# Tuning a minibinder against a Kaistia DUF222 protein

The target was a DUF222 domain-containing protein from Kaistia.

Target sequence: MTAEELADLVYEAERILRGDLYAVYSRDIATALVAHLNAAEDVASHVLAQLRTGEAKATTAEISQRLALVIGSNPSAGKGDAAVYGRMLAERVGAHEPTVGALEAACLRIMDTQTFLPSIAEVLTALKAEEAMQARWIVALARIPDARRGLLDAIAAEEQRTAERRTNVKRAMRWHLERGKDFPPRTVSEHDILAEVQAEMASDGVAPGSVPFVEGETWWQSVHVDG

Starting binder: SLFQDQLEFLAAGARFWKNRAKILARPEGRADFERAQELLRRIGEARDEDPDGARRQELLREFIREQERVEAEVEAAA

This is the structural model for those sequences.
């Protein structure tokens, strides 16, 4: 598990925002992603706040304390001149100017994963890796609220387009019935009904928007139409 | 810790979403998807119901465990 996996989720949401909704849209999938981002937003806020606290630069005392734990936790620390090693390590880590969050994480990883005293290069590599990872988490977490909001807006826009399409079906059917037809066209879907009646309207020179919509007509309720 | 549970929850959620097609392709997939969605809904609601956060943290752990189970089943079917 890594920040890259979270960034992939945010990227998927942003791809939907950029207008790919129709290519991969499912109402169930988009709703599920919104529910996911909703549950994640508050959790992400707490994690982000903690990561940002850790962006403060570590003091010399914090560096010495954390490195002393690494050295003292290692069974091989009693061999050679540990004081010279510790002083050199603290100087090299201090020159890096690490964040306190990356220092803590790197030291914990080393203590949890290594059985020998780490080289100075291994400590600096772990520190740089932790700083990069925490920066990627911060970027990904900070984008979750905007991704959620944009996805909600995209769903609402699609729902509005669907409602407009259904209104146009009703307008087309009203025109069809007013021409003396007693039942819906012989198609079974709203799309096909709309296309068939609009073709008739075009043949007669009638613009779709010129037909008034009448709210509340009940004849539609007796017709089974695939949506 | 709470912080670690929160990180693991976020990562498990991302893996769930990344693997959704594989999850749904299985006979059990719809039920697994719906169970995950119900847990996510409860996690969102628990924010307002539990000022100490203990119930919410339990739900985060349940979501993590459920996704690890589903991931193992997806891998076994591959």
């Amino acid at each position: 598990m890594t920040a890259e996996e979270l960034a992939d989720l945010v990227y998927e949401a942003e791809r939907i925002l950029r207008g790919d909704l129709y290519a991969v849209y499912s109402r169930d999938i988009a709703t599920a992603l919104v529910a996911h981002l909703n549950a994640a937003e508050d959790v992400a806020s707490h994690v982000l706040a903690q990561l940002r606290t850790g962006e403060a630069k570590a003091t010399t005392a914090e560096i010495s304390q954390r490195l002393a734990l690494v050295i003292g936790s290692n069974p091989s620390a009693g061999k050679g001149d540990a004081a010279v090693y510790g002083r050199m390590l603290a100087e090299r880590v201090g020159a890096h100017e690490p964040t306190v969050g990356a220092l803590e994480a790197a030291c914990l990883r080393i203590m949890d994963t290594q059985t020998f005293l780490p080289s100075i290069a291994e400590v600096l590599t772990a520190l740089k890796a932790e700083e990069a990872m925490q920066a990627r988490w911060i970027v990904a977490l900070a984008r979750i609220p905007d991704a959620r909001r944009g996805l909600l807006d995209a769903i609402a826009a699609e729902e509005q387009r669907t409602a407009e399409r259904r209104t146009n079906v009703k307008r087309a059917m009203r025109w069809h019935l007013e021409r003396g037809k007693d039942f819906p066209p012989r198609t079974v879907s709203e799309h096909d009904i709309l296309a068939e009646v609009q073709a008739e309207m075009a043949s007669d020179g009638v613009a779709p928007g010129s037909v008034p919509f009448v709210e509340g007509e009940t004849w539609w309720q007796s017709v089974h139409v695939d949506g | 810790s709470l912080f670690q549970d929160q990180l693991e929850f976020l990562a498990a959620g991302a893996r769930f979403w990344k693997n959704r097609a594989k999850i749904l392709a299985r006979p059990e997939g719809r039920a697994d998807f719906e169970r995950a969605q119900e847990l996510l809904r409860r996690i969102g609601e628990a924010r307002d119901e539990d000022p100490d956060g203990a119930r919410r943290q339990e739900l985060l752990r349940e979501f993590i465990r459920e996704q690890e189970r589903v991931e193992a089943e997806v891998e076994a079917a591959a």

All structures and binding effects here are computed estimates that would take experiments to confirm.

## Trial 1: Gly44Leu

Gly44Leu, in the binder's second helix, ranked higher than the starting design. Glycine had only grazed target Ala39, whereas leucine rested against both Asn38 and Ala39, probably filling unused space. This variant became the parent, the design on which further changes were made.

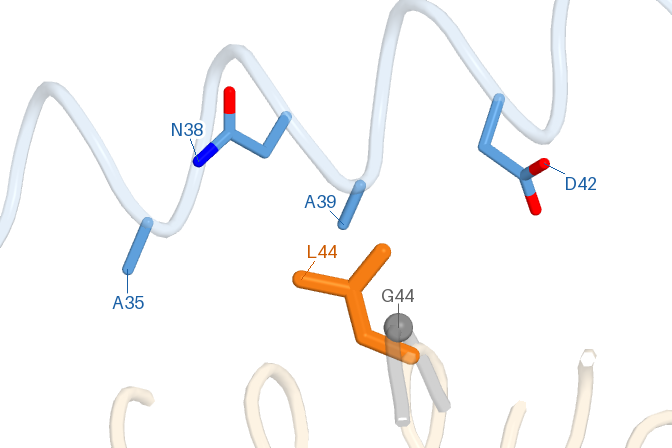
Gly44Leu beside target Asn38 and Ala39, with the old residue gray, the new one orange and target residues blue. Throughout, dashed lines are the polar contacts of just the one model drawn; some don't hold up in repeat predictions, and the text doesn't count them.

## Trial 2: Ala14Leu

In the first helix, Ala14Leu was computed to be strongly unfavorable. Leucine kept alanine's contact with target Leu9 and added Val10, but binder Phe3 lost target Trp137. The site may have been too tight for leucine, and the parent stayed unchanged.

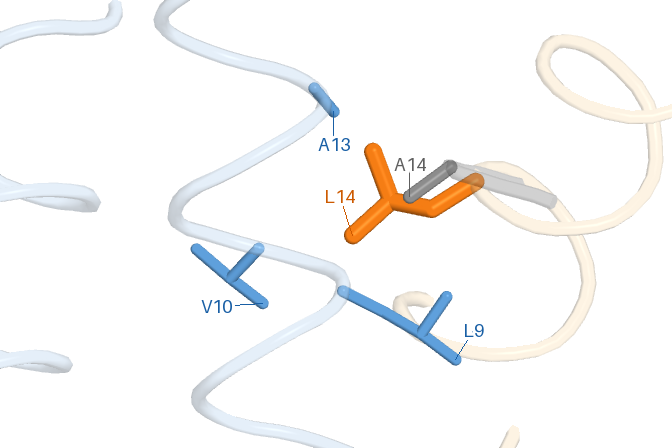
Ala14Leu with target Leu9, Val10 and Ala13.

## Trial 3: Ala11Lys

Ala11Lys ranked far lower than the parent. The first-helix alanine had lain against target Met1, and the variant could not be placed reliably on the target. A long, charged side chain plausibly fitted this small nonpolar contact poorly.

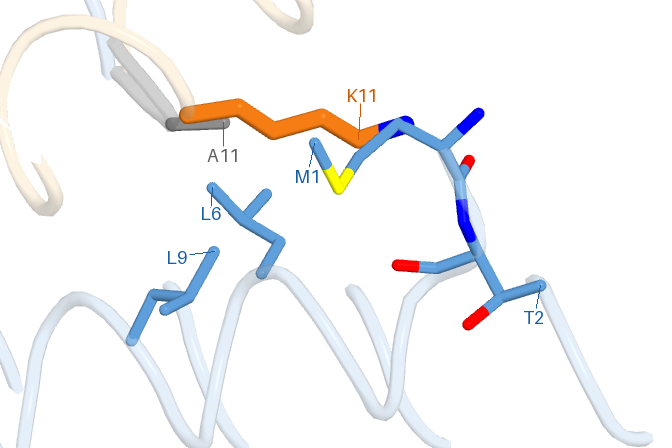
Ala11Lys laid onto the parent's pose, near target Met1, Leu6 and Leu9.

## Trial 4: Phe9Val

The first-helix change Phe9Val ranked lower. Phenylalanine had covered target Ala39 and Val43, while valine, apparently too short, found no lasting partner. Binder Phe3, Ala11 and Arg56 also lost contacts.

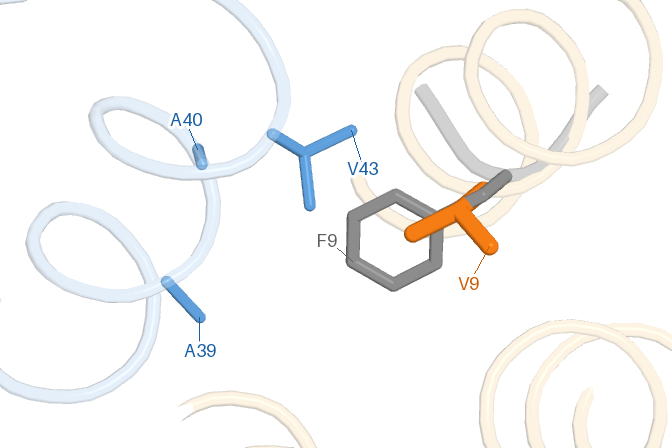
Phe9Val with target Ala39, Ala40 and Val43.

## Trial 5: Gln6Val

Gln6Val was computed to be highly unfavorable. Valine touched target Val43 and Val47, as glutamine had, but the binder shifted and its Leu10 lost target Val43 and Ala44. Glutamine's length may have helped seat the first helix, even against nonpolar neighbors.

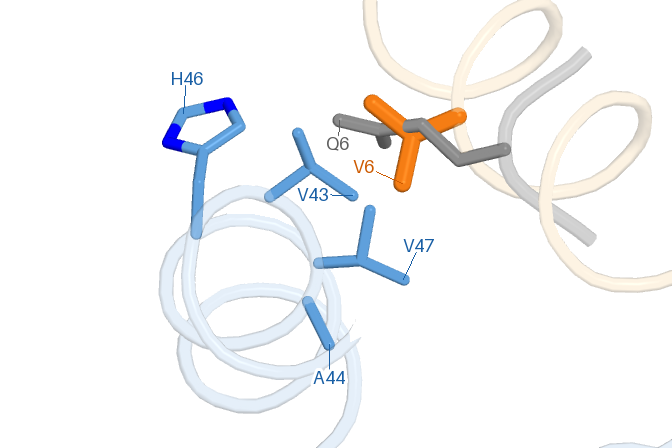
Gln6Val beside target Val43 and Val47.

## Trial 6: Ala14Ser

With Ala14Ser, the design ranked higher. Serine retained the contact with target Leu9, added Asp8, and hydrogen-bonded to the target backbone at Glu5 and Leu9. Its small hydroxyl seemed to supply a polar anchor without the bulk of leucine.

Along the same helix, binder Lys18 gained a salt bridge to target Asp8, while binder Leu10 and Trp17 reached target Leu141 and Leu9, respectively. Ser14 joined Leu44 in the new parent.

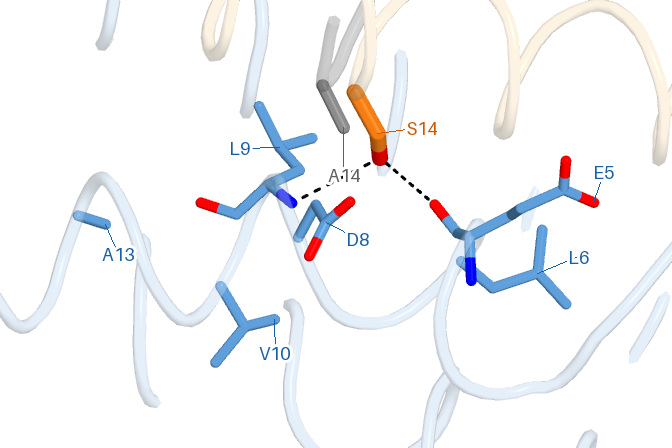
Ala14Ser among target Glu5, Asp8 and Leu9.

## Trial 7: Leu10Ile, Trp17Val and Phe33Met

Together, Leu10Ile, Trp17Val and Phe33Met ranked far lower. In the binder's first helix, Ile10 traded target Ala40 for Leu6, and Val17 traded target Ile29 for Glu12 and His36. In the second, Met33 only brushed target Ala32, where phenylalanine had covered Ile29 and Ala32. Removing the aromatic rings may have thinned the packing, though no single change could be blamed.

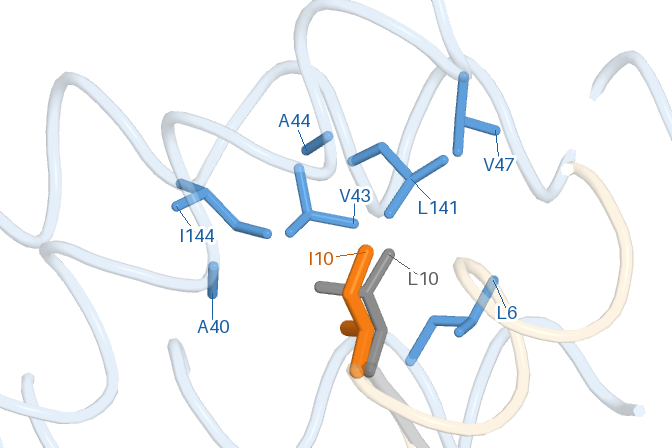
Leu10Ile with target Leu6, Ala40, Val43, Ala44 and Leu141.

## Trial 8: Phe9Glu, Leu10Arg and Leu60Phe

The combination of Phe9Glu, Leu10Arg and Leu60Phe was computed to be very unfavorable, and it yielded no dependable bound structure. In the parent, Phe9 had met target Val43, which the binder's third-helix Leu60 only skimmed. Binder Leu10 had nestled among target Ala40, Val43, Ala44 and Leu141. Burying charges in this hydrophobic patch was a likely cost, but the changes were not tested separately.

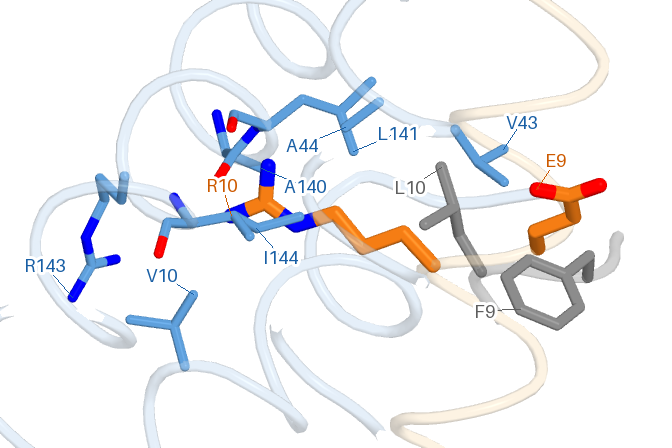
Leu10Arg and Phe9Glu laid onto the parent's pose, near target Val43, Ala44 and Leu141.

## Trial 9: Gly13Ala

Gly13Ala, in the first helix, ranked far lower. Both residues made only glancing contact with target Leu9 and His36, and binder Phe16 even gained contact with that histidine. The contacts did not explain the drop.

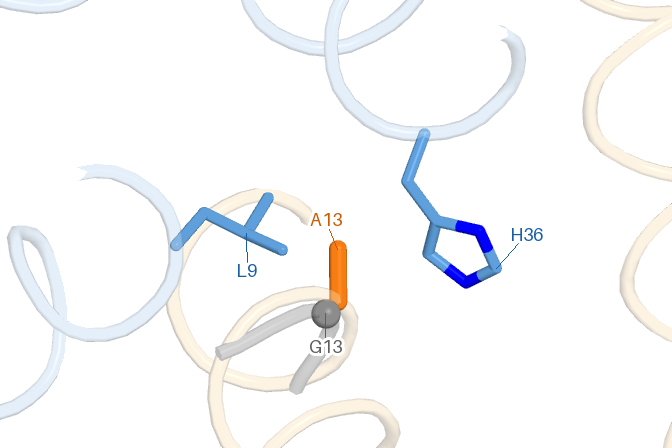
Gly13Ala with target Leu9 and His36.

## Trial 10: Leu40Arg

In the second helix, Leu40Arg was computed to be unfavorable. Arginine preserved leucine's contacts with target His36 and Ala39, but binder Leu10, Ser14 and Trp17 lost target Leu141, Asp8 and Leu9, respectively. The longer, charged side chain may have unsettled the neighboring helix.

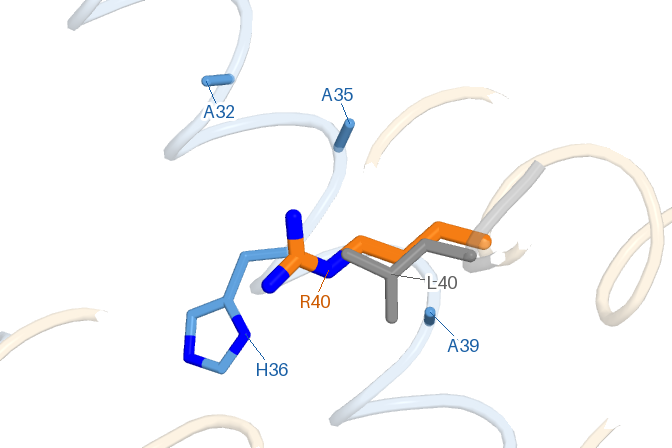
Leu40Arg beside target His36 and Ala39.

## Trial 11: Arg56Phe

Arg56Phe ranked far lower than the parent. This third-helix position exchanged a salt bridge with target Asp42 for nonpolar contact with Val43. Binder Asp48 also ended up near target Asp42, and binder Leu10, Leu40 and Leu44 lost some packing. The ring probably could not compensate for leaving like charges together.

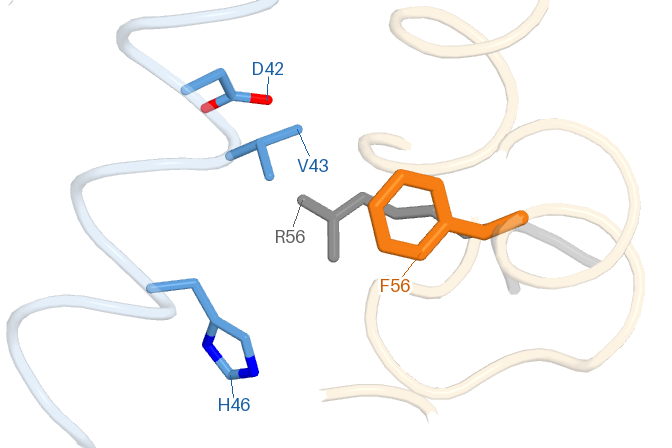
Arg56Phe with target Asp42, Val43 and His46.

## Trial 12: Phe16Ile

Phe16Ile ranked about level with the parent. Either side chain at this first-helix position scarcely reached target His36, suggesting a minor role. Binder Phe3 lost target Trp137 at no evident cost, so that loss alone was unlikely to explain earlier drops. The change was not kept.

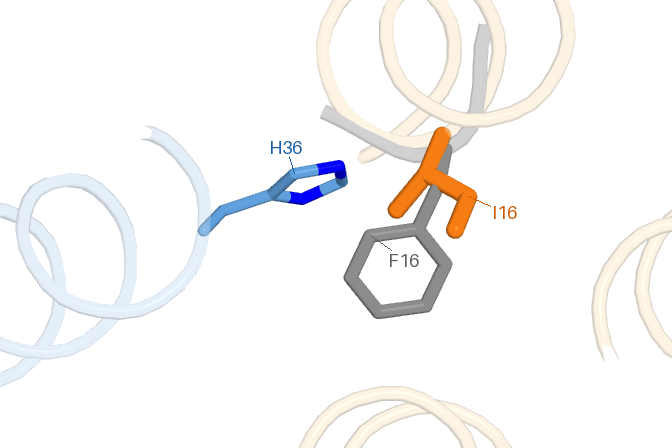
Phe16Ile near target His36.

## Trial 13: Phe3Leu, Leu10Glu and Ser14Gly

Phe3Leu, Leu10Glu and Ser14Gly, all in the first helix, were computed to be strongly unfavorable as a set, and the binder's placement became uncertain. Its Phe3 had spanned target Val47, Gln50, Leu51 and Trp137. Losing that ring, putting a charge in Leu10's hydrophobic site and removing Ser14's hydroxyl could each have contributed.

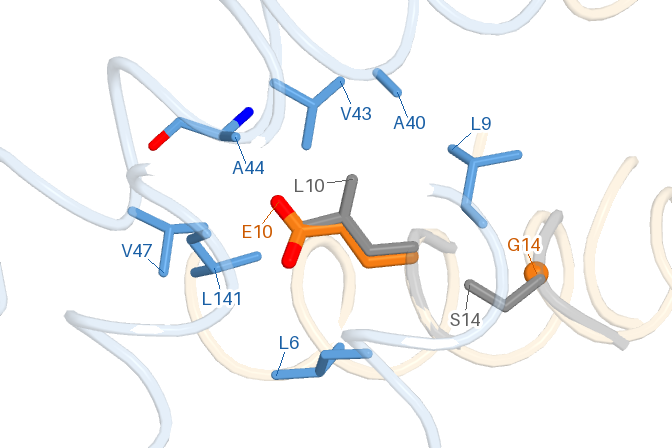
Leu10Glu and Ser14Gly laid onto the parent's pose, near target Leu9, Val43, Ala44 and Leu141.

## Trial 14: Arg30Leu, Leu40Thr and Glu58Ala

The variant carrying Arg30Leu, Leu40Thr and Glu58Ala ranked higher. Binder positions 30 and 58, in the second and third helices, had no consistent target contact before or after. Thr40 kept target His36 but gave up Ala39. Binder Phe9 gained target His36, while binder Trp17 and Gln37 lost packing against target Ile29 and Ala32, respectively. These mixed shifts offered no clear explanation, and all three changes entered the parent without individual credit.

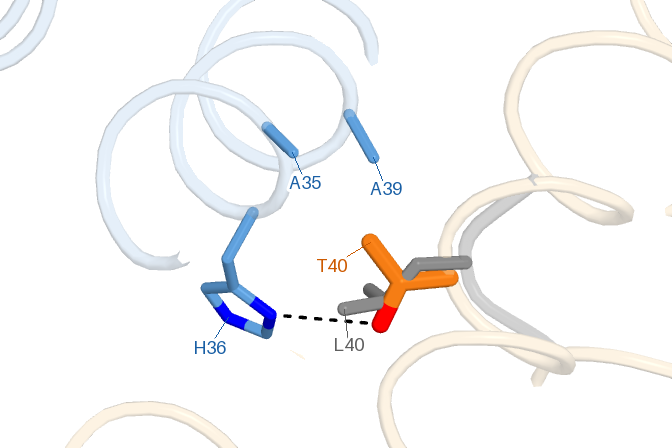
Leu40Thr with target Ala35, His36 and Ala39.

## Trial 15: Leu7Ala

Leu7Ala ranked far lower than the new parent. From the first helix, leucine had reached target Leu6, Val47 and Trp137, whereas alanine met only Met1. Shortening the side chain probably left a gap in this hydrophobic cluster.

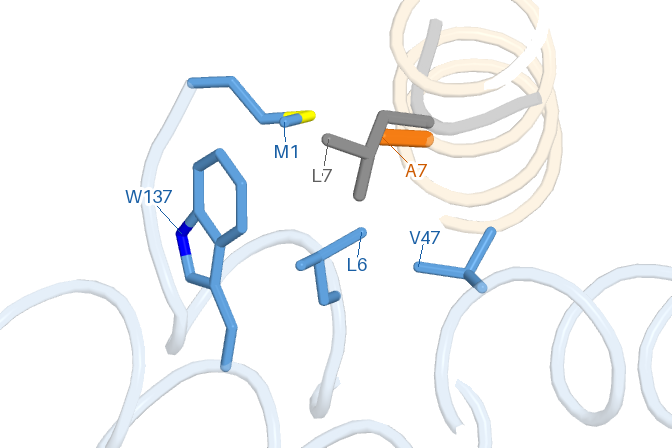
Leu7Ala among target Met1, Leu6, Val47 and Trp137.

## Trial 16: Phe3Tyr, Phe9Val and Phe63Gln

Combining Phe3Tyr, Phe9Val and Phe63Gln was computed to be highly unfavorable, with no trustworthy pose emerging. Binder Phe3 had contacted target Val47, Gln50 and Leu51, and binder Phe9 had met target His36 and Val43. The binder's third-helix Phe63 had leaned on that same histidine. Phe9Val had already ranked lower alone in an earlier parent, and added polarity at the other sites may have compounded the loss.

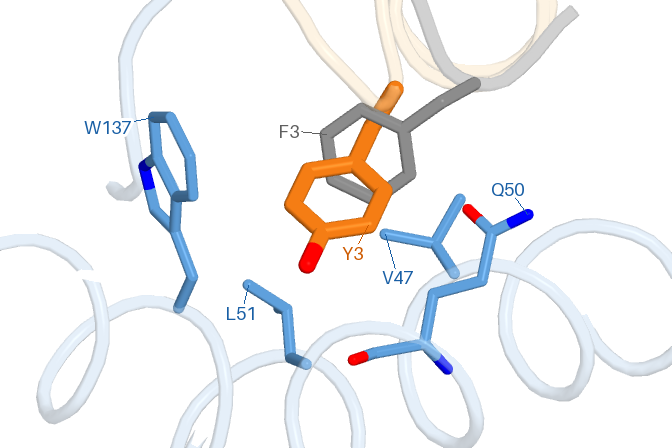
Phe3Tyr with target Val47, Gln50, Leu51 and Trp137.

## Trial 17: Arg47Met

Arg47Met, in the second helix, ranked lower. Arginine had made only marginal contact with target Asp42, while methionine settled against Asp42 and Val43. Binder Trp17 and Gln37 regained packing, but Leu10 and Ser14 lost some. A positive charge may have suited the target's acidic Asp42 better than extra nonpolar contact did.

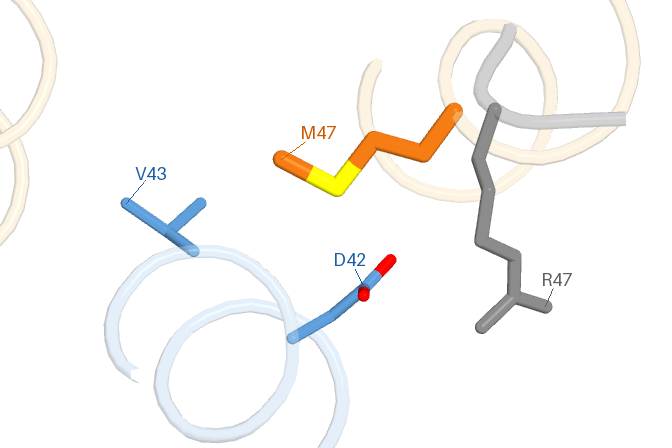
Arg47Met beside target Asp42 and Val43.

## The resulting design

The best design came from trial 14 and ranked far higher than the start, with a confidently predicted interface. It carried Ala14Ser, Arg30Leu, Leu40Thr, Gly44Leu and Glu58Ala.

Final binder: SLFQDQLEFLAAGSRFWKNRAKILARPEGLADFERAQELTRRILEARDEDPDGARRQALLREFIREQERVEAEVEAAA

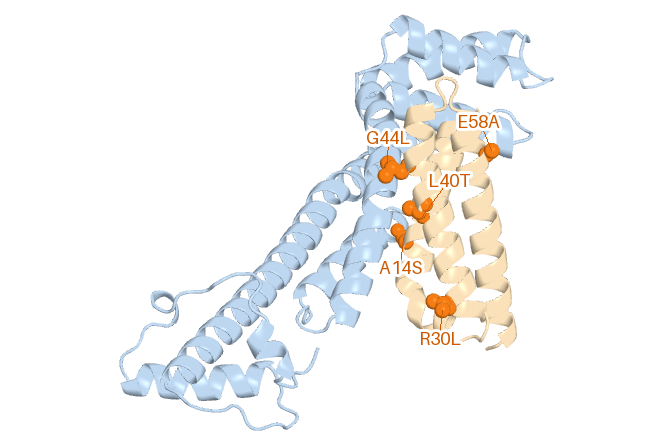
The final complex, with the target pale blue, the binder pale orange and side chains that differ from the start as orange spheres.

## What this target wants from a binder

The predictions favored a first helix with large hydrophobic side chains, Phe3, Leu7, Phe9 and Leu10, covering the target surface around Val43, Val47, Trp137 and Leu141. Binder Trp17 and Phe33 extended the interface toward target Ala32. The evidence was most direct for binder Leu7 and Phe9, since the others were changed only in groups.

Around that core, the computed preferences on the binder were glutamine at 6, glycine at 13, a small hydrogen-bonding serine at 14 and leucine at 44. Arginines at 47 and 56 were favored near target Asp42, and threonine at binder position 40 was accepted as part of a combination.

The predictions argued against bulk at binder positions 13 and 14, shorter side chains at 6, 7 and 9, long charged residues at 11 and 40, and nonpolar replacements for Arg47 or Arg56. Charges at 9 and 10 also looked worth avoiding, although they were only tried alongside other changes.